The starting design was a 118-residue nanobody (VHH) that sat against translation initiation factor 1 from Marseillevirus LCMAC202, touching it with all three CDR loops and part of the framework. All structures and binding effects described here come from prediction, not from measurement.

Target sequence: MNTLNFTAKNPFNPVNIDEDDQKTYKLHLHVQQRNARQRITTLTGLPNTYDFKTLLKDIKKRYCCSGFVADDLKATDNRFNKLLQFTGDQRNSIAKYLVAQKVAEQKDITIHGY

Starting nanobody: QVQLQESGGGLVQAGGSLRLSCAASAAISFFLAVGWYRQAPGKERAAAAAAEGNGTTKAADSVKGRFTISRDNAKNTVYLQMNSLKPEDTAVYYCAAWLFRRREPAYWGQGTQVTVSS

Predicted complex (target, then binder):
């Protein structure tokens, strides 16, 4: 049956996310100390079909930081197996950016502390 | 608020071609996906084609091989090239955009009519 309905799975669901999965997926921003003088920020949770190169380029330009896209080797879900890493503690700046650029809503983002 | 504006619809004879355009008021690179739905008379709105952020494209079986979606990120524009048109392709065509964590499009255009005469 090729008929789509509003509550059924859509063949154009880019992430192939079930309704239950939607309630649990969030973007995660972590910070860690690499050495006495260097902190890094890691963003996880974006689907691997996302345009990471464009997002990375814009964040680096806007916040004058370094960064890269990498495979998240600890990921258990292949749909979300990429991460973005940035120099510095960029958690709050990146969260505001993601909301302002309509990538996500504030409720979709978890900022992990300290 | 993101606005999507379709253009390029019209009347065409069966076997002909049309190219639809969808101009976005925001950068299309930041959407999870962009695409096209269509609603034929008396039918529910159905997905036709979509392009994901990484360049992967999808198309409904009924239009595979005939419709090609593409996008120009610099112009914030999505295109639907429709070839070998059939009368059953007659519909209002809507541009749509997906955000993170959403199965359904977050933004819709107002639609453009495509009419294919036999």
């Amino acid at each position: 049956m090729n008929t789509l309905n509003f509550t059924a799975k859509n063949p154009f669901n880019p992430v192939n996310i079930d309704e239950d999965d939607q309630k649990t997926y969030k973007l995660h921003l972590h910070v860690q100390q690499r050495n006495a003088r260097q902190r890094i920020t890691t963003l996880t949770g974006l689907p691997n079909t996302y345009d990471f190169k464009t997002l990375l380029k814009d964040i680096k330009k806007r916040y004058c930081c370094s960064g890269f896209v990498a495979d998240d080797l600890k990921a258990t879900d292949n749909r979300f197996n990429k991460l973005l890493q940035f120099t510095g503690d960029q958690r709050n700046s990146i969260a505001k950016y993601l909301v302002a650029q309509k990538v996500a809503e504030q409720k979709d983002i978890t900022i992990h502390g300290y | 608020q993101v606005q999507l504006q379709e253009s390029g619809g019209g009347l065409v004879q069966a076997g002909g071609s049309l190219r639809l355009s969808c101009a976005a008021s925001a950068a299309i690179s930041f959407f999870l996906a962009v695409g096209w739905y269509r609603q034929a008379p008396g039918k529910e709105r159905a997905a036709a084609a979509a392009a994901e952020g990484n360049g992967t494209t999808k198309a409904a079986d009924s239009v595979k091989g005939r419709f090609t979606i593409s996008r120009d990120n610099a112009k914030n524009t999505v295109y639907l090239q429709m070839n070998s048109l059939k009368p059953e392709d007659t519909a209002v065509y809507y541009c749509a955009a997906w955000l993170f964590r959403r199965r359904e499009p977050a933004y819709w255009g107002q639609g453009t009519q495509v009419t294919v005469s036999s």

Residues are numbered sequentially along each chain, not by an antibody scheme. In CDR1, Phe30 lay against the target's helices, and Leu32 against its Pro14, Val15, Pro47 and Tyr50. CDR2 made backbone hydrogen bonds with target Thr49 and helped cover target Phe12. In CDR3, Phe100 rested among target residues including Leu27, Leu46 and Pro47, followed by two arginines in more polar surroundings.

The first design carried Gly53Ala in CDR2, where the glycine had made a backbone-to-backbone hydrogen bond with target Thr49. This variant was predicted to bind far worse than the start and was dropped. No reliable pose emerged. The loop may have lacked room for even a methyl group, or needed a backbone conformation that glycine adopts most easily.

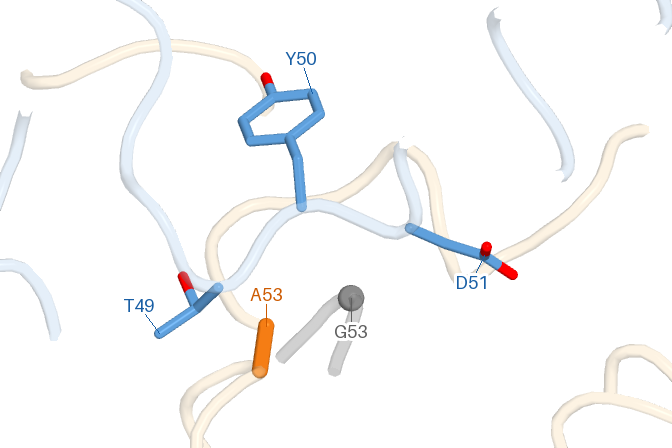
Gly53Ala beside target Thr49, Tyr50 and Asp51, with the old residue in gray, the new one in orange and the target's residues in blue. Each close-up shows one of several predicted models, with close polar atoms joined by dashes; the text goes by what most predictions agree on, which may be fewer bonds.

Arg101Tyr replaced a CDR3 arginine that lay against target Gln22 and Tyr25, hydrogen-bonded with both and came close to the like-charged Lys26. The substitution had essentially no effect on predicted binding and was not kept. The tyrosine contacted target Val15, Tyr25 and Phe80 and hydrogen-bonded to the Gly45 backbone, apparently trading one set of interactions for another of similar worth.

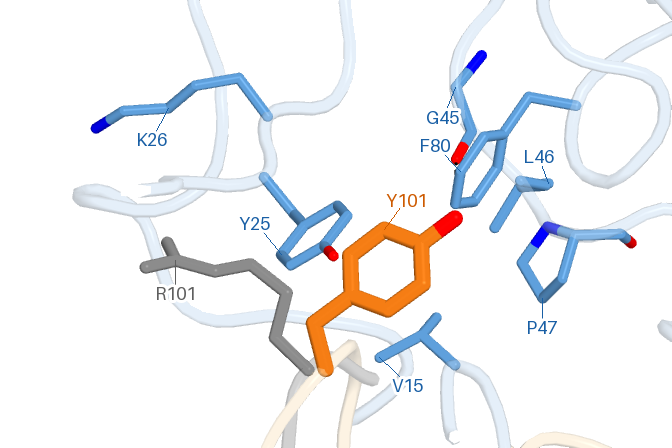
Arg101Tyr with target Val15, Tyr25, Gly45 and Phe80.

Arg101Phe put a ring without a hydroxyl in place of the same arginine and its contacts with target Gln22 and Tyr25. In the model, this variant engaged the target about as strongly as the start, which remained the best design so far. The ring met target Val15, Tyr25, Pro47 and Phe80, but the pose shifted and binder Lys58 lost its hydrogen bond to the target's Asn13 backbone. Aromatic packing here seemed to offer no net gain.

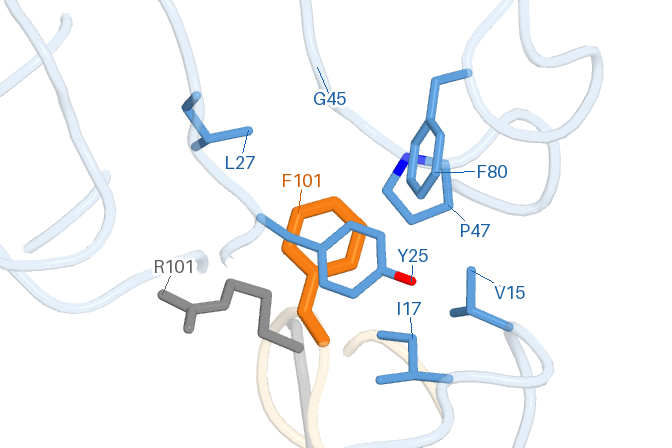
Arg101Phe with target Val15, Tyr25, Pro47 and Phe80.

Phe30Gly removed the ring from a CDR1 residue that touched target Thr54, Leu55, Asp58, Gln101 and Val103 and whose backbone hydrogen-bonded to Tyr50. With glycine in place, computed binding stayed about level, and the substitution was set aside. The glycine only grazed the target, while binder Asn73 gained a hydrogen bond to target Asp51. That bond may have compensated, or the ring contributed less than its contacts suggested.

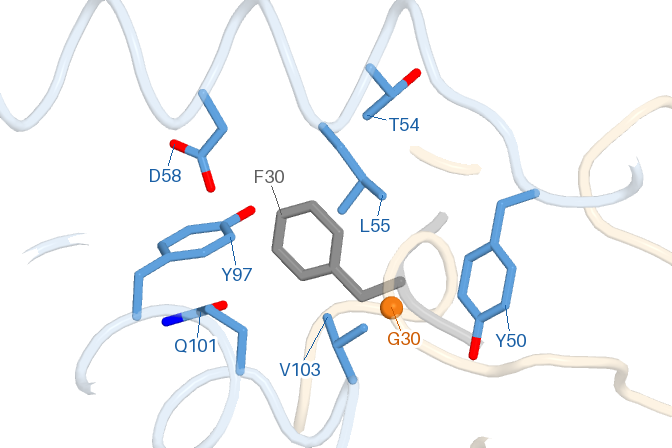
Phe30Gly with target Tyr50, Thr54, Leu55, Gln101 and Val103.

Gly53Lys introduced a long, charged side chain at the glycine that bonded to the target's Thr49 backbone. It was predicted to be highly unfavorable for binding and was discarded. The complex could not be modelled with confidence. Any attraction to nearby target Asp51 apparently failed to offset the loss of glycine.

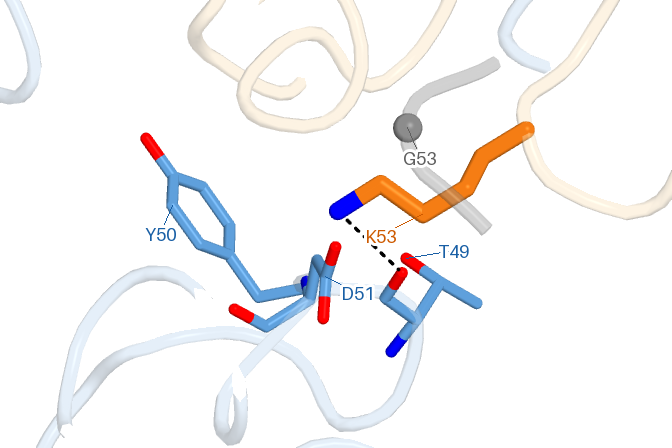
Gly53Lys beside target Thr49, Tyr50 and Asp51.

Leu99Arg changed a CDR3 leucine that had rested against target Lys102. The substitution enhanced predicted affinity, and this became the best design so far. The arginine lay along target Glu105 and formed a salt bridge with it, although binder Arg102 lost its own bridge to target Asp108. A positive side chain probably suited this charged patch better than a hydrophobic one.

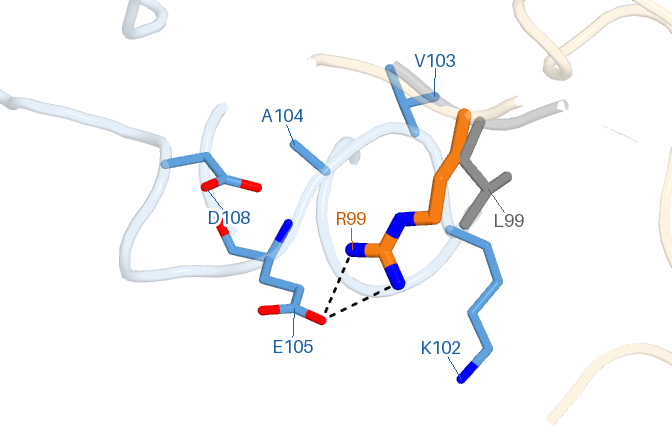
Leu99Arg with target Lys102, Glu105 and Asp108.

On that background, Phe100Leu shrank the CDR3 residue that contacted target Lys26, Leu27, Leu46, Pro47 and Asp108. The modelled interface bound about as well as before, and the phenylalanine was retained. Leucine still reached target Leu27, Leu46 and Pro47 and added Val103, so a smaller hydrophobic group seemed sufficient in this design.

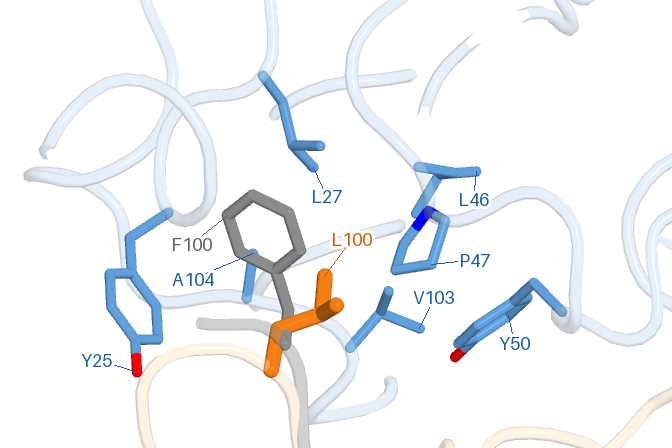
Phe100Leu with target Leu27, Leu46, Pro47 and Val103.

Phe100Lys placed a charge where the ring had met target Leu27, Leu46 and Pro47. When introduced into the Leu99Arg binder, it severely impaired predicted binding and was rejected. There was no trustworthy pose to inspect, but the likely cost was burying a charged amine among nonpolar side chains.

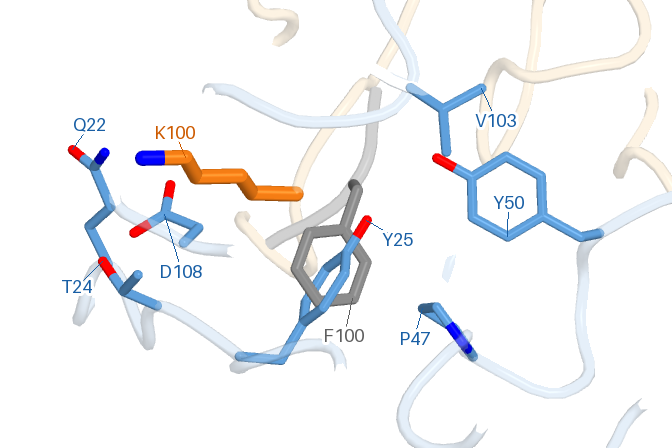
Phe100Lys with target Tyr25, Pro47, Val103 and Asp108.

Gly53Phe put an aromatic ring on the CDR2 glycine paired with target Thr49. This variant was expected to engage the target far less strongly than the best design so far and went no further. Again no dependable pose was found. With small, charged and aromatic replacements faring alike, the cause appeared to be space or backbone shape.

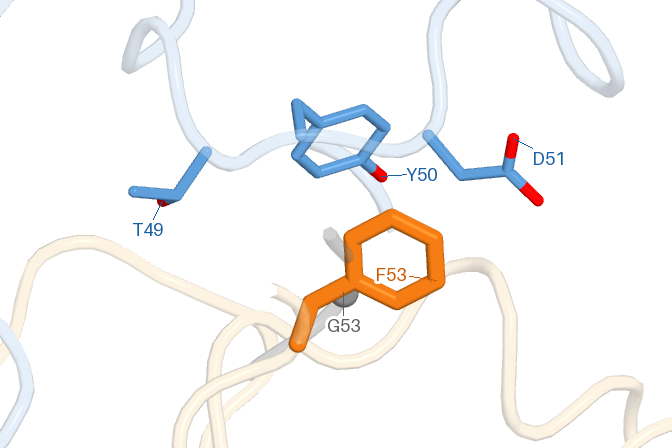
Gly53Phe beside target Thr49, Tyr50 and Asp51.

Phe30Tyr added a hydroxyl to the ring lying against target Leu55, Asp58, Gln101 and Val103. Predicted binding fell, and the substitution was not adopted. The tyrosine hydrogen-bonded to target Asp58 and Gln101 but lost the Val103 contact and the backbone bond to Tyr50. Elsewhere, binder Arg99 and Arg103 gained contacts, while Arg99 stopped packing against target Glu105 and Phe100 against target Lys26. Since removing the ring had been tolerated, the trouble may have lain in accommodating a larger, more polar one.

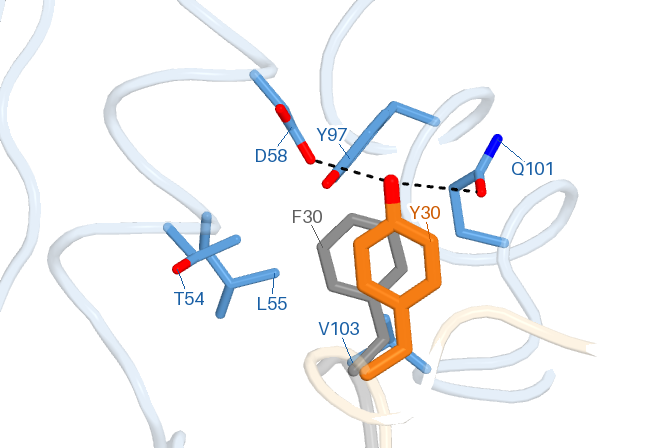
Phe30Tyr with target Leu55, Asp58, Gln101 and Val103.

Arg102Asn altered a CDR3 arginine that by now only brushed target Val15 and Gln22. It was computed to be roughly neutral for binding and was left out. The asparagine was similarly peripheral, near target Pro14 and Gln22, and the gains and losses of packing elsewhere appeared to cancel.

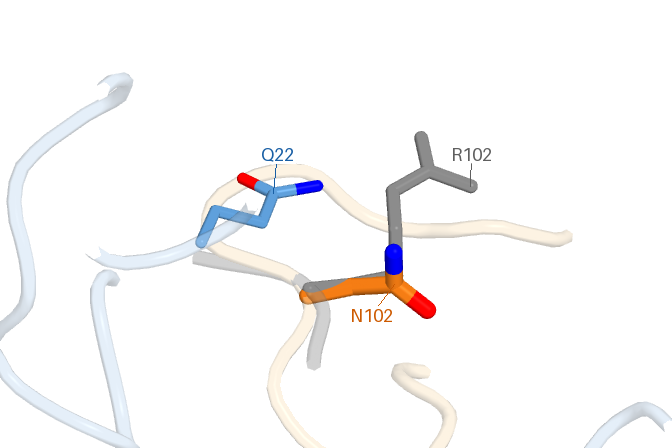
Arg102Asn near target Gln22.

Glu52Leu replaced a CDR2 glutamate that lay against target Pro14 and Thr49. The substitution raised predicted affinity and joined Leu99Arg in the new best design so far. Leucine touched the same residues. Binder Arg101 gained packing with target Gln22, while Phe100 lost it with target Leu46 and Trp108 with target Phe6. A plausible explanation is that leucine covered the proline ring and threonine methyl without the cost of partly burying an unpaired charge.

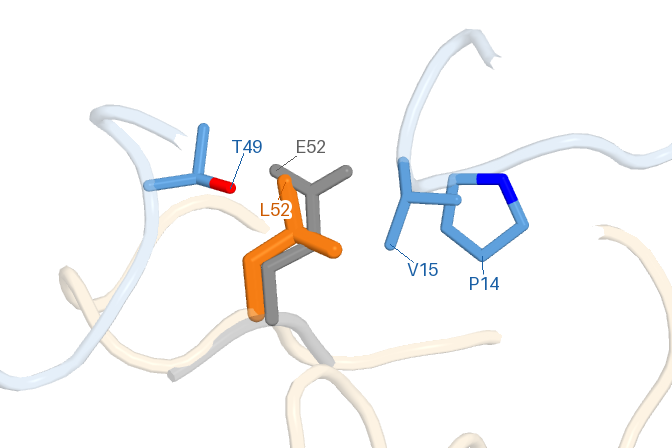
Glu52Leu with target Pro14, Val15 and Thr49.

Arg101His revisited the binder's arginine, which now contacted target Gln22 and Tyr25 and formed a salt bridge with Asp108, still close to Lys26. The variant was predicted to bind much like the best design so far and was not carried forward. Histidine hydrogen-bonded to target Asp108 and the Gln22 and Tyr25 backbones, while binder Phe100 exchanged contact with target Tyr25 for Leu46. The salt bridge thus seemed replaceable.

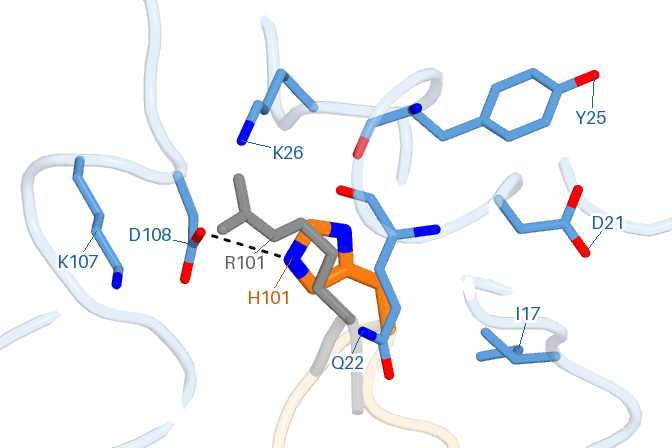
Arg101His with target Gln22, Tyr25, Lys26 and Asp108.

Arg101Gly removed that side chain altogether, along with its packing on target Gln22 and Tyr25 and its bridge to Asp108. This improved modelled binding, and glycine was added to the best design so far. Its backbone hydrogen-bonded to target Gln22. Binder Arg99 gained contact with target Val103 and Ala104, and Phe30 with target Thr54. Binder Arg102 moved away from the like-charged target Lys107, though Arg103 lost a backbone bond to target Gln22. Tyrosine, phenylalanine and histidine had also removed the charge without benefit, so glycine's small size or flexibility probably let the loop settle more closely.

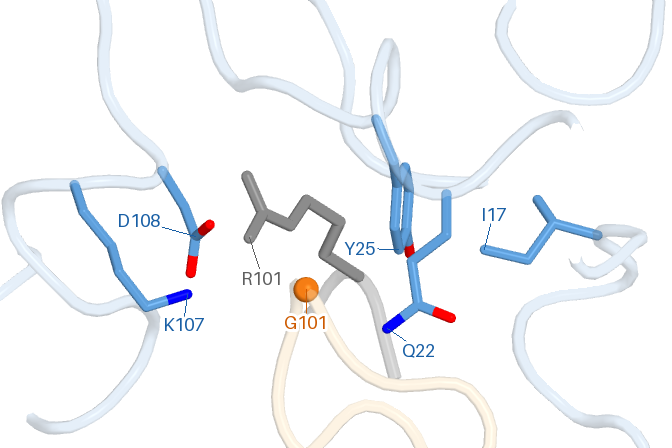
Arg101Gly with target Gln22, Tyr25, Lys107 and Asp108.

Phe100Leu was then tried on this new background. The phenylalanine now touched target Tyr25, Lys26, Leu27, Gly45, Leu46, Pro47, Ala104 and Asp108, and made a backbone-to-backbone hydrogen bond with Val103. The variant was predicted to engage the target less strongly than the best design so far, so phenylalanine stayed. Leucine kept only target Leu27 and Pro47 and lost the hydrogen bond. A substitution that had been neutral now carried a cost, probably because the ring had become more fully seated.

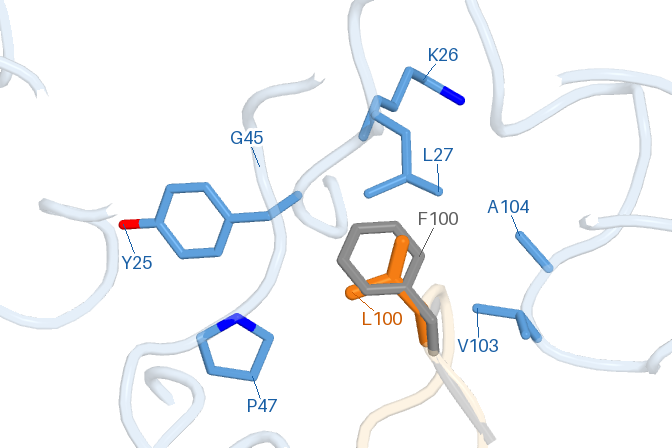
Phe100Leu with target Tyr25, Leu27, Pro47 and Val103.

Arg102Met changed the binder arginine that made only glancing contact with target Val15, Gln22 and Tyr25. Computed binding held about level, and the substitution was not kept. Methionine skimmed the same residues, and binder Arg99 lost packing with target Lys102 and Val103. Like the asparagine result, this suggested that the side chain at 102 contributed little.

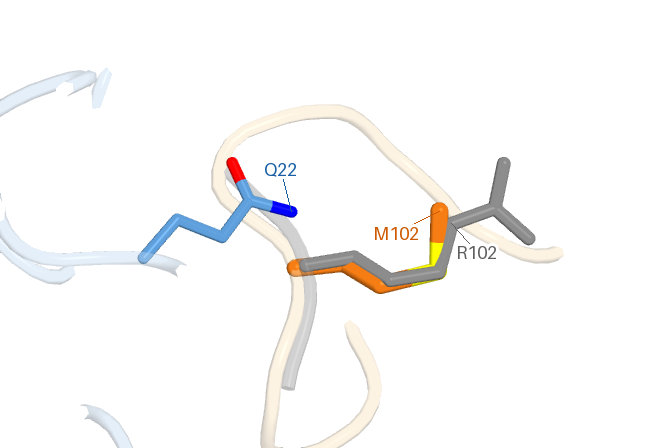
Arg102Met near target Gln22.

Gly53Pro constrained the CDR2 backbone where it hydrogen-bonded to target Thr49. It was unfavorable for predicted binding, though less drastically than the other replacements there, and glycine was retained. Proline lay against target Tyr50 and Asp51, but the bond to Thr49 was gone. Proline has no amide hydrogen to donate and restricts backbone shape, and either could explain the loss. The contacts did not show why it kept a pose when alanine had not.

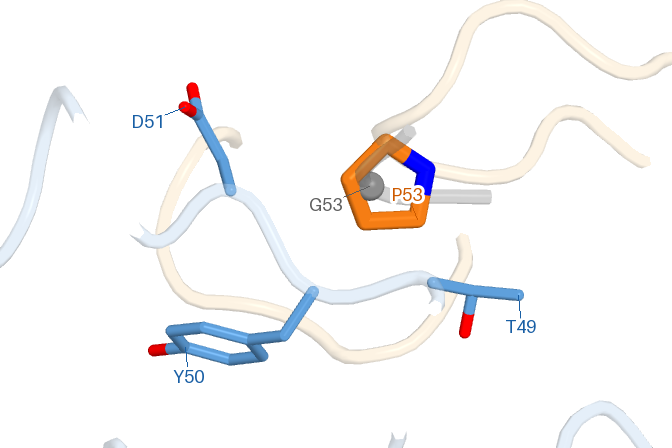
Gly53Pro beside target Thr49, Tyr50 and Asp51.

Ala59Leu enlarged a CDR2 residue that scarcely reached target Phe12. The substitution was about neutral for predicted affinity and was not taken up. Leucine made only slight contact with target Leu4, so the position was probably too peripheral for the extra bulk to matter.

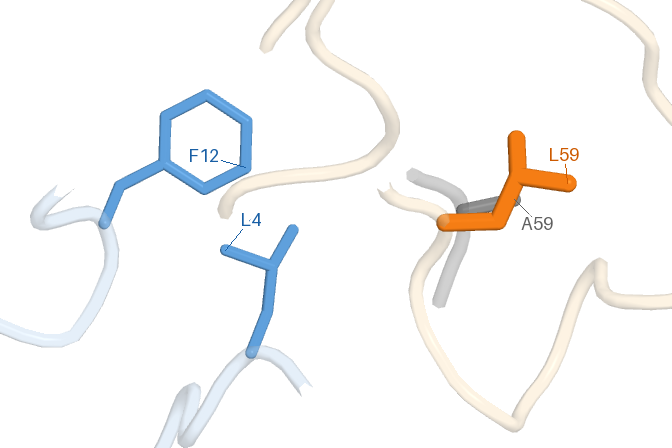
Ala59Leu near target Leu4 and Phe12.

The best design overall was Glu52Leu/Leu99Arg/Arg101Gly. It had a confidently modelled interface and was predicted to bind far better than the start.

Final nanobody: QVQLQESGGGLVQAGGSLRLSCAASAAISFFLAVGWYRQAPGKERAAAAAALGNGTTKAADSVKGRFTISRDNAKNTVYLQMNSLKPEDTAVYYCAAWRFGRREPAYWGQGTQVTVSS

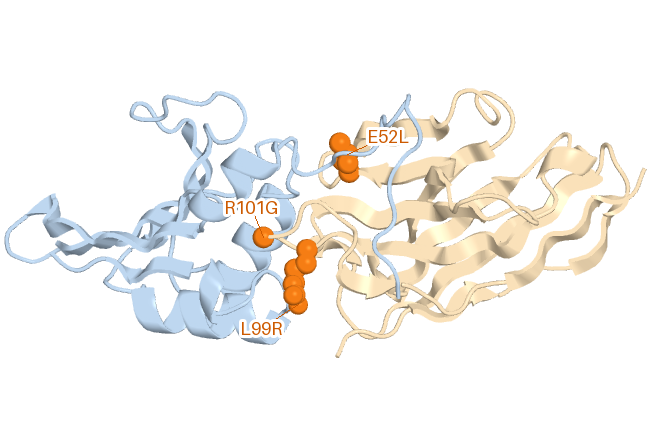
The whole final complex, with the target in pale blue, the binder in pale orange and the side chains that differ from the start as orange spheres.

Taken together, the predictions favored a binder anchored by hydrophobic packing and a backbone pairing, with charge placed beside a partner. Position 100 needed a nonpolar side chain against target Leu27, Leu46 and Pro47, with phenylalanine preferred in the improved loop. Position 53 needed glycine to pair with target Thr49, and position 52 did better with leucine over target Pro14 and Thr49. In CDR3, arginine was favored at 99, facing target Glu105, and glycine at 101. The binder's contacts through Leu32, Ala33 and Trp98 around target Pro14 and Val15, and through Ala47, Ala50 and Lys58 on target Phe12, were present in both the starting and final designs but went untested. Positions 59 and 102 were indifferent to the substitutions tried, and position 30 tolerated glycine in the starting design. The predictions argued against replacing Gly53, putting lysine at 100 or adding a hydroxyl to Phe30, and against assuming that a neutral substitution would stay neutral once the rest of the binder had changed.